# Substitutions in a minibinder against D,D-heptose 1,7-bisphosphate phosphatase

The target, a bacterial D,D-heptose 1,7-bisphosphate phosphatase: MVLGDGVGRRAVFVDRDGTINVEKDYLYRIEDFEFIPGAPEAIRLLNEAGFLVVVVTNQSGVARGYYTEEDVESLHRHIDAELAKTGARVDAWRYCPHHPAGRGSYSLPCRCRKPLPGMLLDAARRHTIDLAASVMIGDKLADVEAGIAAGCRTILVRSGYGAAEEARVSPGTTVCDDLLAAVLSLVGQRDEV

The starting binder, 63 residues long: MSLDELFDKLIAEIWKKYREEHERLKAEYGGELSPFQIDNIIDEKWHDEVMKAIAKVKKAAKQ

The site is built largely from loops. The binder's first helix lies along the target stretch from His98 to Leu116. Its second helix runs from target Asp25, Tyr26 and Arg64 to a mostly nonpolar patch formed by Pro115, Leu116, Leu141 and Ala142. Nothing here is measured: all structures and effects on binding are predictions.

Each design is compared with the baseline, meaning the best binder up to that point.

## 1. Histidine 47 to threonine

With histidine 47 changed to threonine, the binder is predicted to bind far better than the starting sequence. Both side chains reach from the second helix to target Pro115, Leu141 and Ala142. Threonine gives up the contact with target Glu145, while binder Asp48 gains a salt bridge to target Arg168. The smaller residue may let the helix settle more comfortably against the patch. This becomes the baseline.

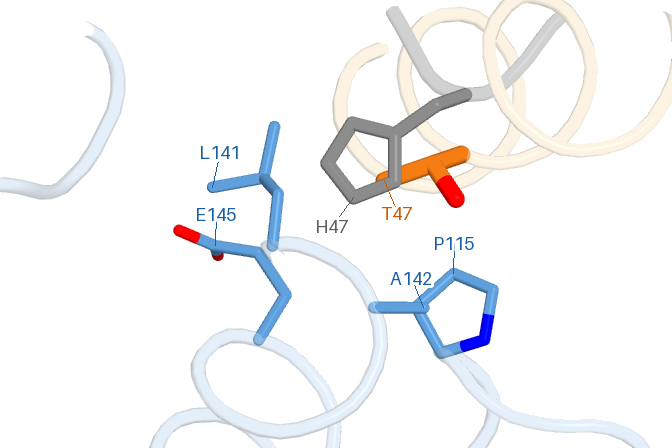
Histidine 47 (gray) to threonine (orange), with target Pro115, Leu141, Ala142 and Glu145 in blue. Here and below, any dashes link polar atoms that lie close in one sampled model; a bond that most other predictions lack is treated as absent in the text.

## 2. Aspartate 39 to phenylalanine

Changing aspartate 39 to phenylalanine greatly weakens predicted binding. The aspartate, on the second helix, hydrogen-bonds to target Tyr26 and forms a salt bridge with Arg64. Phenylalanine rests against target Arg64 and His99 but can replace neither polar interaction, which probably explains the loss. The baseline stays.

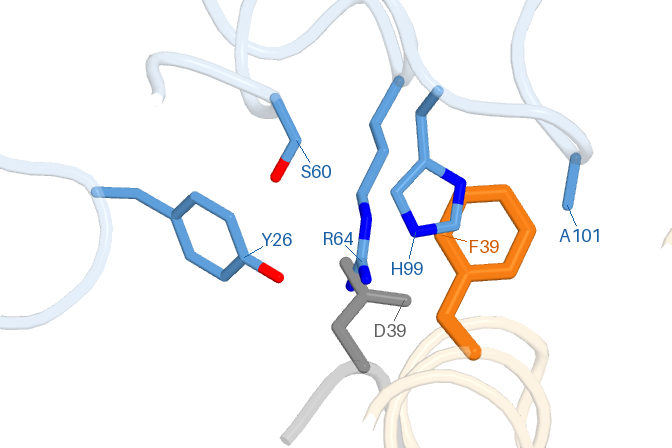
Aspartate 39 to phenylalanine, near target Tyr26, Arg64 and His99.

## 3. Phenylalanine 7 to leucine, methionine 51 to valine

The variant with phenylalanine 7 changed to leucine and methionine 51 to valine is expected to bind more strongly. On the first helix, Leu7 keeps the contact with target Arg111 but no longer reaches Leu116. On the second, Val51 trades target Leu141 for Pro115 and stays against Glu145.

Binder Trp46 now meets target Arg113, and binder Ile54 meets target Leu116 and Ala149, so the smaller side chains may let their neighbours move closer. Neither substitution can be credited alone, and both are carried forward.

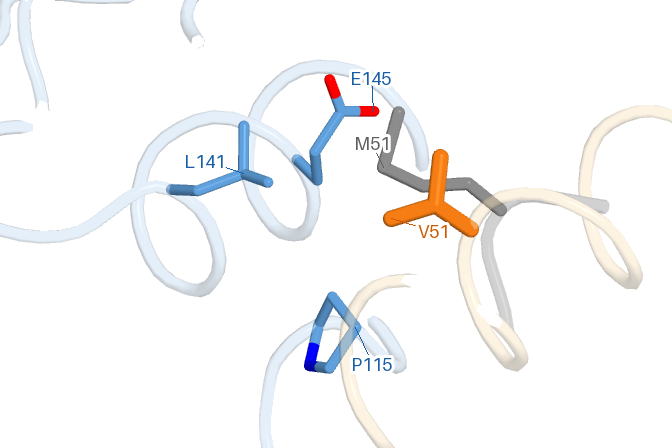
Methionine 51 to valine, with target Pro115, Leu141 and Glu145.

## 4. Isoleucine 11 to glutamate, lysine 58 to arginine

Here the substitutions are isoleucine 11 to glutamate and lysine 58 to arginine: modelled binding worsens sharply. Ile11, on the first helix, lies against target Leu116, whereas glutamate only grazes target Pro109, Cys110 and Arg111. Binder Arg58 gains a hydrogen bond to the backbone of target Ala149, so the lost hydrophobic contact at position 11 is the likelier cause. Neither is kept.

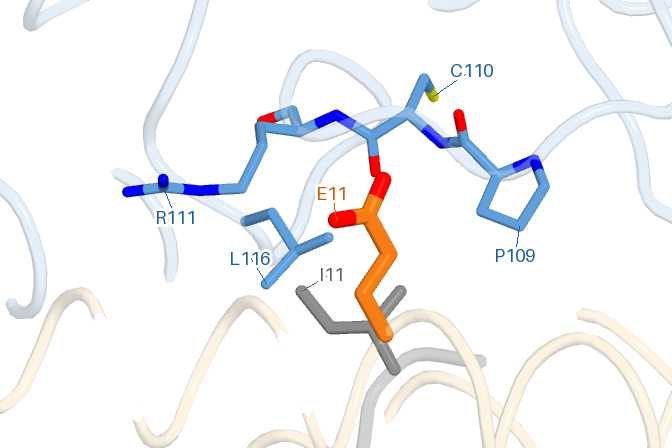
Isoleucine 11 to glutamate, with target Pro109, Cys110, Arg111 and Leu116.

## 5. Isoleucine 11 to leucine, histidine 22 to tyrosine

As for isoleucine 11 to leucine with histidine 22 to tyrosine, predicted binding is about the same as the baseline's. Leucine preserves the hydrophobic contact with target Leu116. Binder Tyr22 stays on target Ala101 and adds a hydrogen bond to Arg64, with no evident net benefit. The baseline is unchanged.

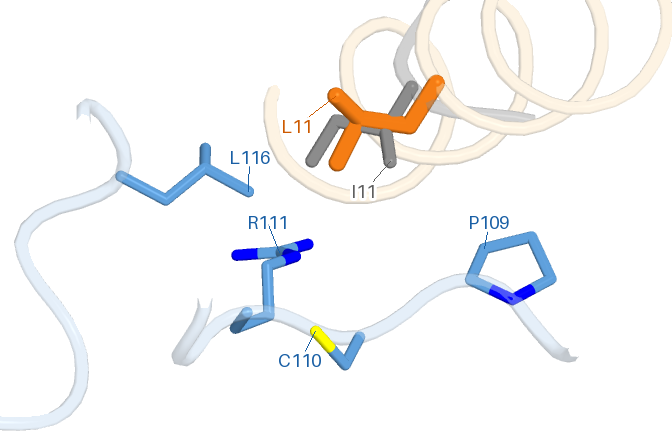
Isoleucine 11 to leucine, with target Pro109, Cys110, Arg111 and Leu116.

## 6. Tryptophan 15 to tyrosine

Carrying tryptophan 15 to tyrosine, the binder is predicted to bind less well. From the first helix, tryptophan spreads across target His98 to Pro100, Ser107 to Cys110, and Arg113, and it hydrogen-bonds to the Ser107 backbone. Tyrosine retains only Pro100, Leu108 and Pro109, suggesting that a single ring cannot fill this part of the loop. Tryptophan stays.

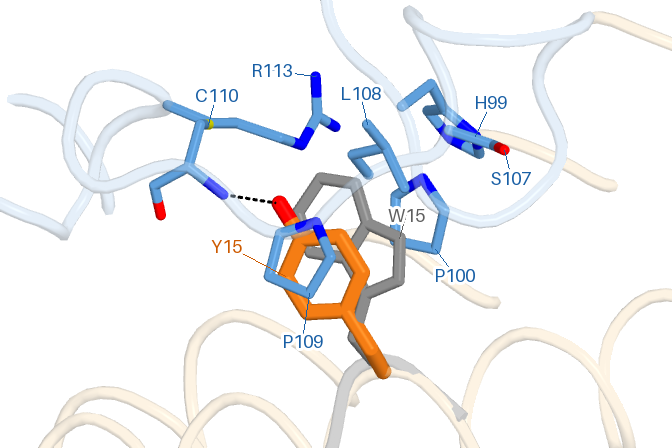
Tryptophan 15 to tyrosine, among target His99, Pro100, Ser107 to Cys110, and Arg113.

## 7. Arginine 19 to glutamate, aspartate 48 to tryptophan

Changing arginine 19 to glutamate and aspartate 48 to tryptophan weakens computed binding. Binder Glu19 still touches target Pro100 but loses arginine's hydrogen bonds to that residue's backbone and to Ser107. Binder Trp48 exchanges the salt bridge with target Arg168 for contact with Leu141. Either loss of polar pairing could be responsible, and both substitutions are dropped.

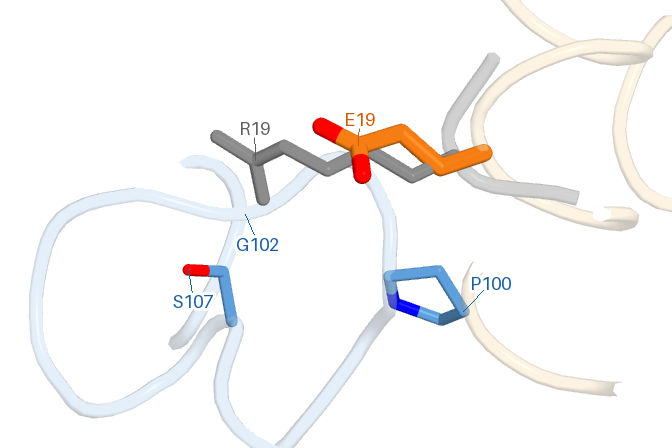
Arginine 19 to glutamate, near target Pro100, Gly102 and Ser107.

## 8. Tyrosine 18 to asparagine, aspartate 43 to glutamate

The variant combining tyrosine 18 to asparagine with aspartate 43 to glutamate is expected to bind more strongly. Binder Asn18 sits against target Pro100, which the baseline's tyrosine only brushes. At position 43, aspartate pairs with target His99 and Arg113, while the longer glutamate forms a salt bridge with Lys140 instead.

Hydrogen bonds also appear from the binder Pro35 backbone to target Tyr26, from binder Asn40 to target Tyr161, and from binder Trp46 to the target Lys114 backbone. The second helix may be better seated, though the two substitutions' effects cannot be separated. Both join the baseline.

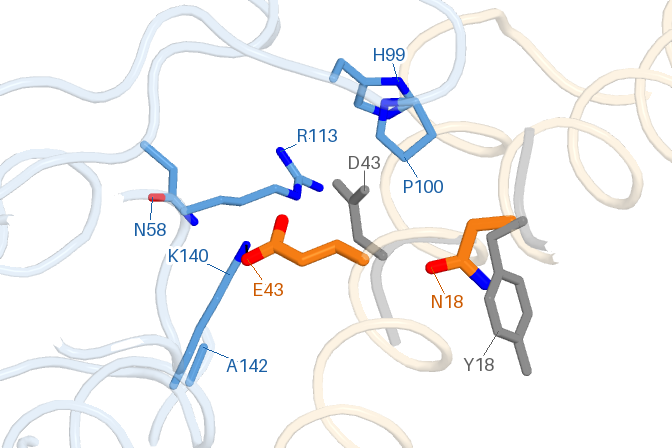
Aspartate 43 to glutamate and tyrosine 18 to asparagine, with target His99, Pro100, Arg113 and Lys140.

## 9. Isoleucine 11 to aspartate, aspartate 39 to tyrosine

This design pairs isoleucine 11 to aspartate with aspartate 39 to tyrosine: predicted binding is far worse. Binder Asp11 touches target Pro109 in place of Leu116. Binder Tyr39 hydrogen-bonds to the target Ala101 backbone but forfeits the Tyr26 hydrogen bond and Arg64 salt bridge. These losses echo designs 4 and 2, so both may contribute. Neither substitution is kept.

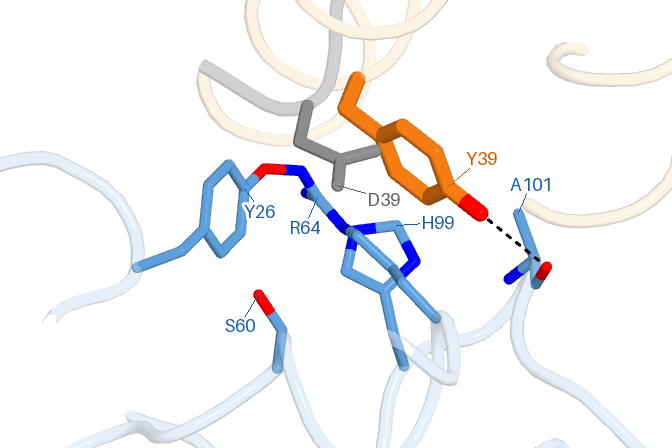
Aspartate 39 to tyrosine, with target Tyr26, Arg64, His99 and Ala101.

## 10. Phenylalanine 36 to lysine, threonine 47 to phenylalanine

For phenylalanine 36 to lysine with threonine 47 to phenylalanine, the prediction is looser binding. Binder Phe36 lies across target Glu23, Asp25 and Tyr26, and lysine replaces that packing with a salt bridge to Asp25. Binder Phe47 keeps threonine's partners and adds target Glu145, much as the original histidine does. Lost ring packing at 36 or renewed bulk at 47 could explain the result. The baseline stands.

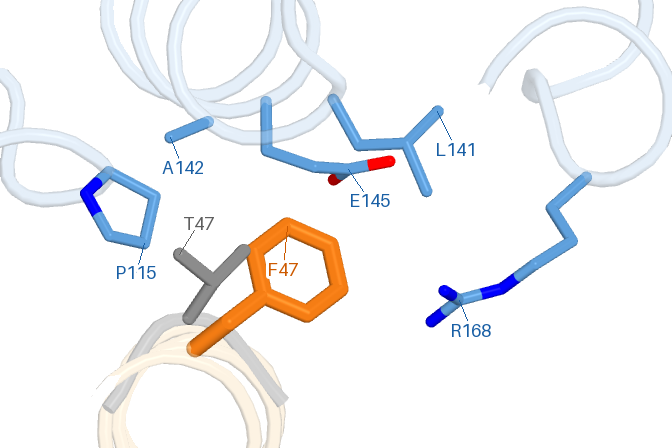
Threonine 47 to phenylalanine, with target Pro115, Leu141, Ala142 and Glu145.

## 11. Tryptophan 15 to leucine

With tryptophan 15 changed to leucine, the binder has lower predicted affinity. Leucine reaches only target Pro100 and Pro109 and cannot make the hydrogen bond to the Ser107 backbone. Hydrophobicity alone seems insufficient where the broad indole ring fits, so tryptophan is retained.

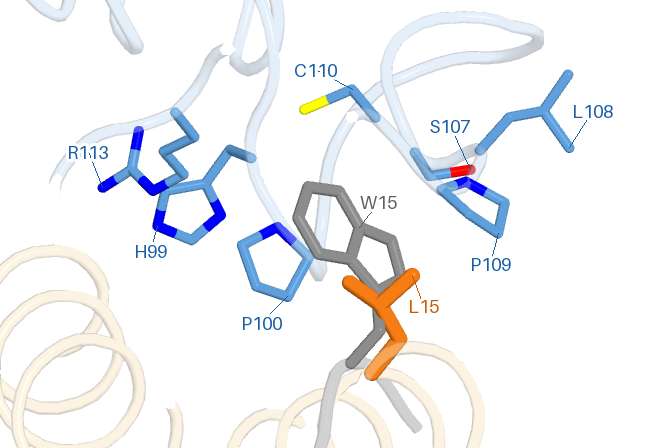
Tryptophan 15 to leucine, among target His99, Pro100, Ser107 to Cys110, and Arg113.

## 12. Tryptophan 15 to tyrosine, histidine 22 to arginine

Changing tryptophan 15 to tyrosine and histidine 22 to arginine greatly weakens modelled binding. Tyrosine again covers less of the loop, despite a hydrogen bond to the target Leu108 backbone. In this baseline, binder His22 hydrogen-bonds to target Arg64, and arginine replaces that bond with a nearby like charge. Repulsion may explain why the drop exceeds that in design 6, although the baselines differ. Both are discarded.

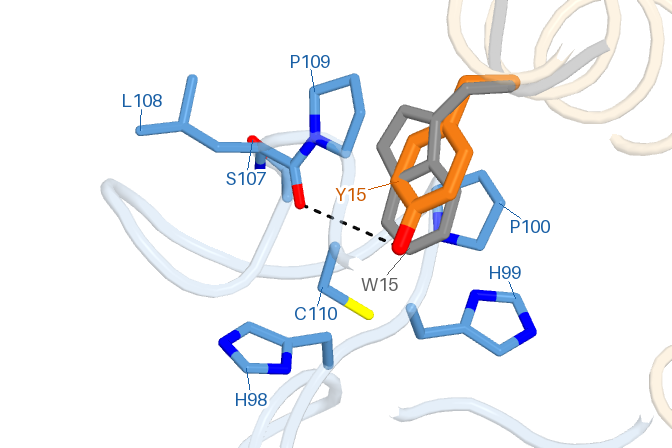
Tryptophan 15 to tyrosine, with target His98 to Pro100 and Ser107 to Cys110.

## 13. Threonine 47 to histidine, isoleucine 54 to leucine

The variant with threonine 47 changed to histidine and isoleucine 54 to leucine is expected to bind far less strongly. Binder His47 touches target Pro115 and Ala142 but misses Leu141. Binder Leu54 makes fuller contact with target Leu116 and Ala149 than isoleucine does. Because it reverses design 1, the histidine is the main suspect. The baseline stays.

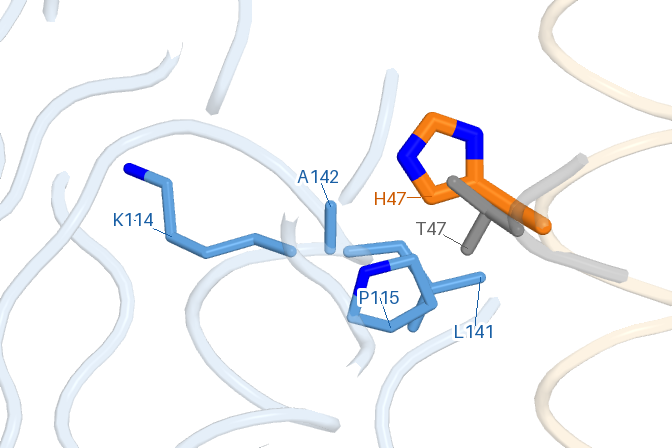
Threonine 47 to histidine, with target Lys114, Pro115, Leu141 and Ala142.

## 14. Phenylalanine 36 to leucine, valine 50 to isoleucine

Here the substitutions are phenylalanine 36 to leucine and valine 50 to isoleucine: predicted binding holds about level. Binder Leu36 keeps target Asp25 but loses Glu23 and Tyr26, while binder Ile50 covers target Pro115 and Leu116 as valine does. Some hydrogen bonds elsewhere vanish too, so the contacts do not readily explain the tie. The pair is not adopted.

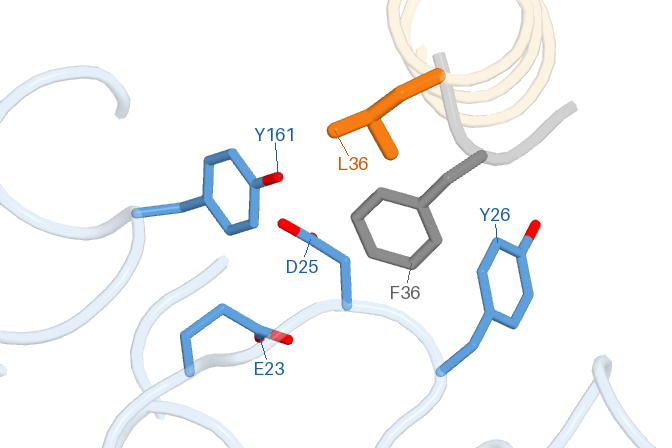
Phenylalanine 36 to leucine, near target Glu23, Asp25, Tyr26 and Tyr161.

## 15. Isoleucine 11 to aspartate

As for isoleucine 11 to aspartate on its own, computed binding is much looser. Aspartate only skims target Leu116 and Pro109 to Arg111, and binder Asp4 loses its backbone hydrogen bond to target Arg111. This isolates the cost suspected in designs 4 and 9: an acidic side chain appears to be a poor partner for target Leu116. Isoleucine stays.

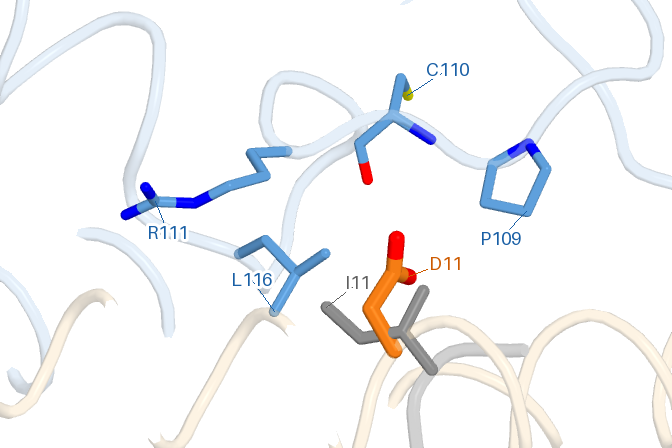
Isoleucine 11 to aspartate, with target Pro109, Cys110, Arg111 and Leu116.

## What the predictions favor

The best binder is design 8, which differs from the start by Leu7, Asn18, Glu43, Thr47 and Val51. It is predicted to bind far better than the starting sequence, and its interface is modelled with confidence.

Its sequence: MSLDELLDKLIAEIWKKNREEHERLKAEYGGELSPFQIDNIIEEKWTDEVVKAIAKVKKAAKQ

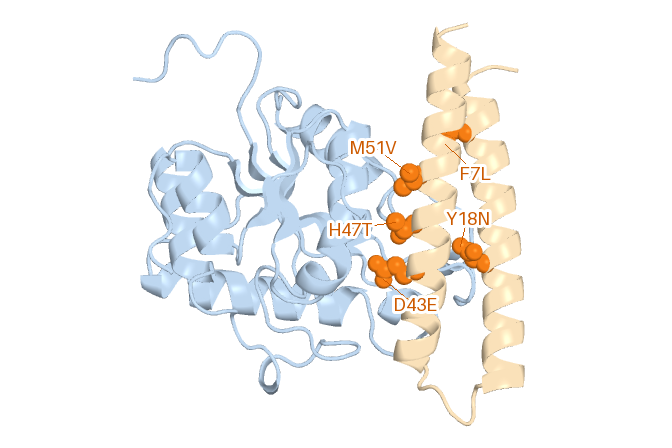
The final complex, with the target pale blue, the binder pale orange and the substituted side chains as orange spheres.

On the binder's first helix, the predictions favor tryptophan at 15 to fill the loop around target Pro100 and Pro109, and an aliphatic residue at 11 against target Leu116. Arginine at 19 supplies hydrogen bonds to the same loop.

On the second helix, they favor aspartate at 39 for target Tyr26 and Arg64, and compact threonine at 47 for target Pro115, Leu141 and Ala142. Evidence from paired substitutions is less direct, but it supports Glu43 facing target Lys140 (together with binder Asn18), Asp48 facing target Arg168, a nonpolar residue at 36, and the smaller side chains at 7 and 51.

The predictions argue against acids at 11, smaller residues at 15, aromatic rings at 39, bulky rings at 47 and, more tentatively, a positive charge at 22 beside target Arg64.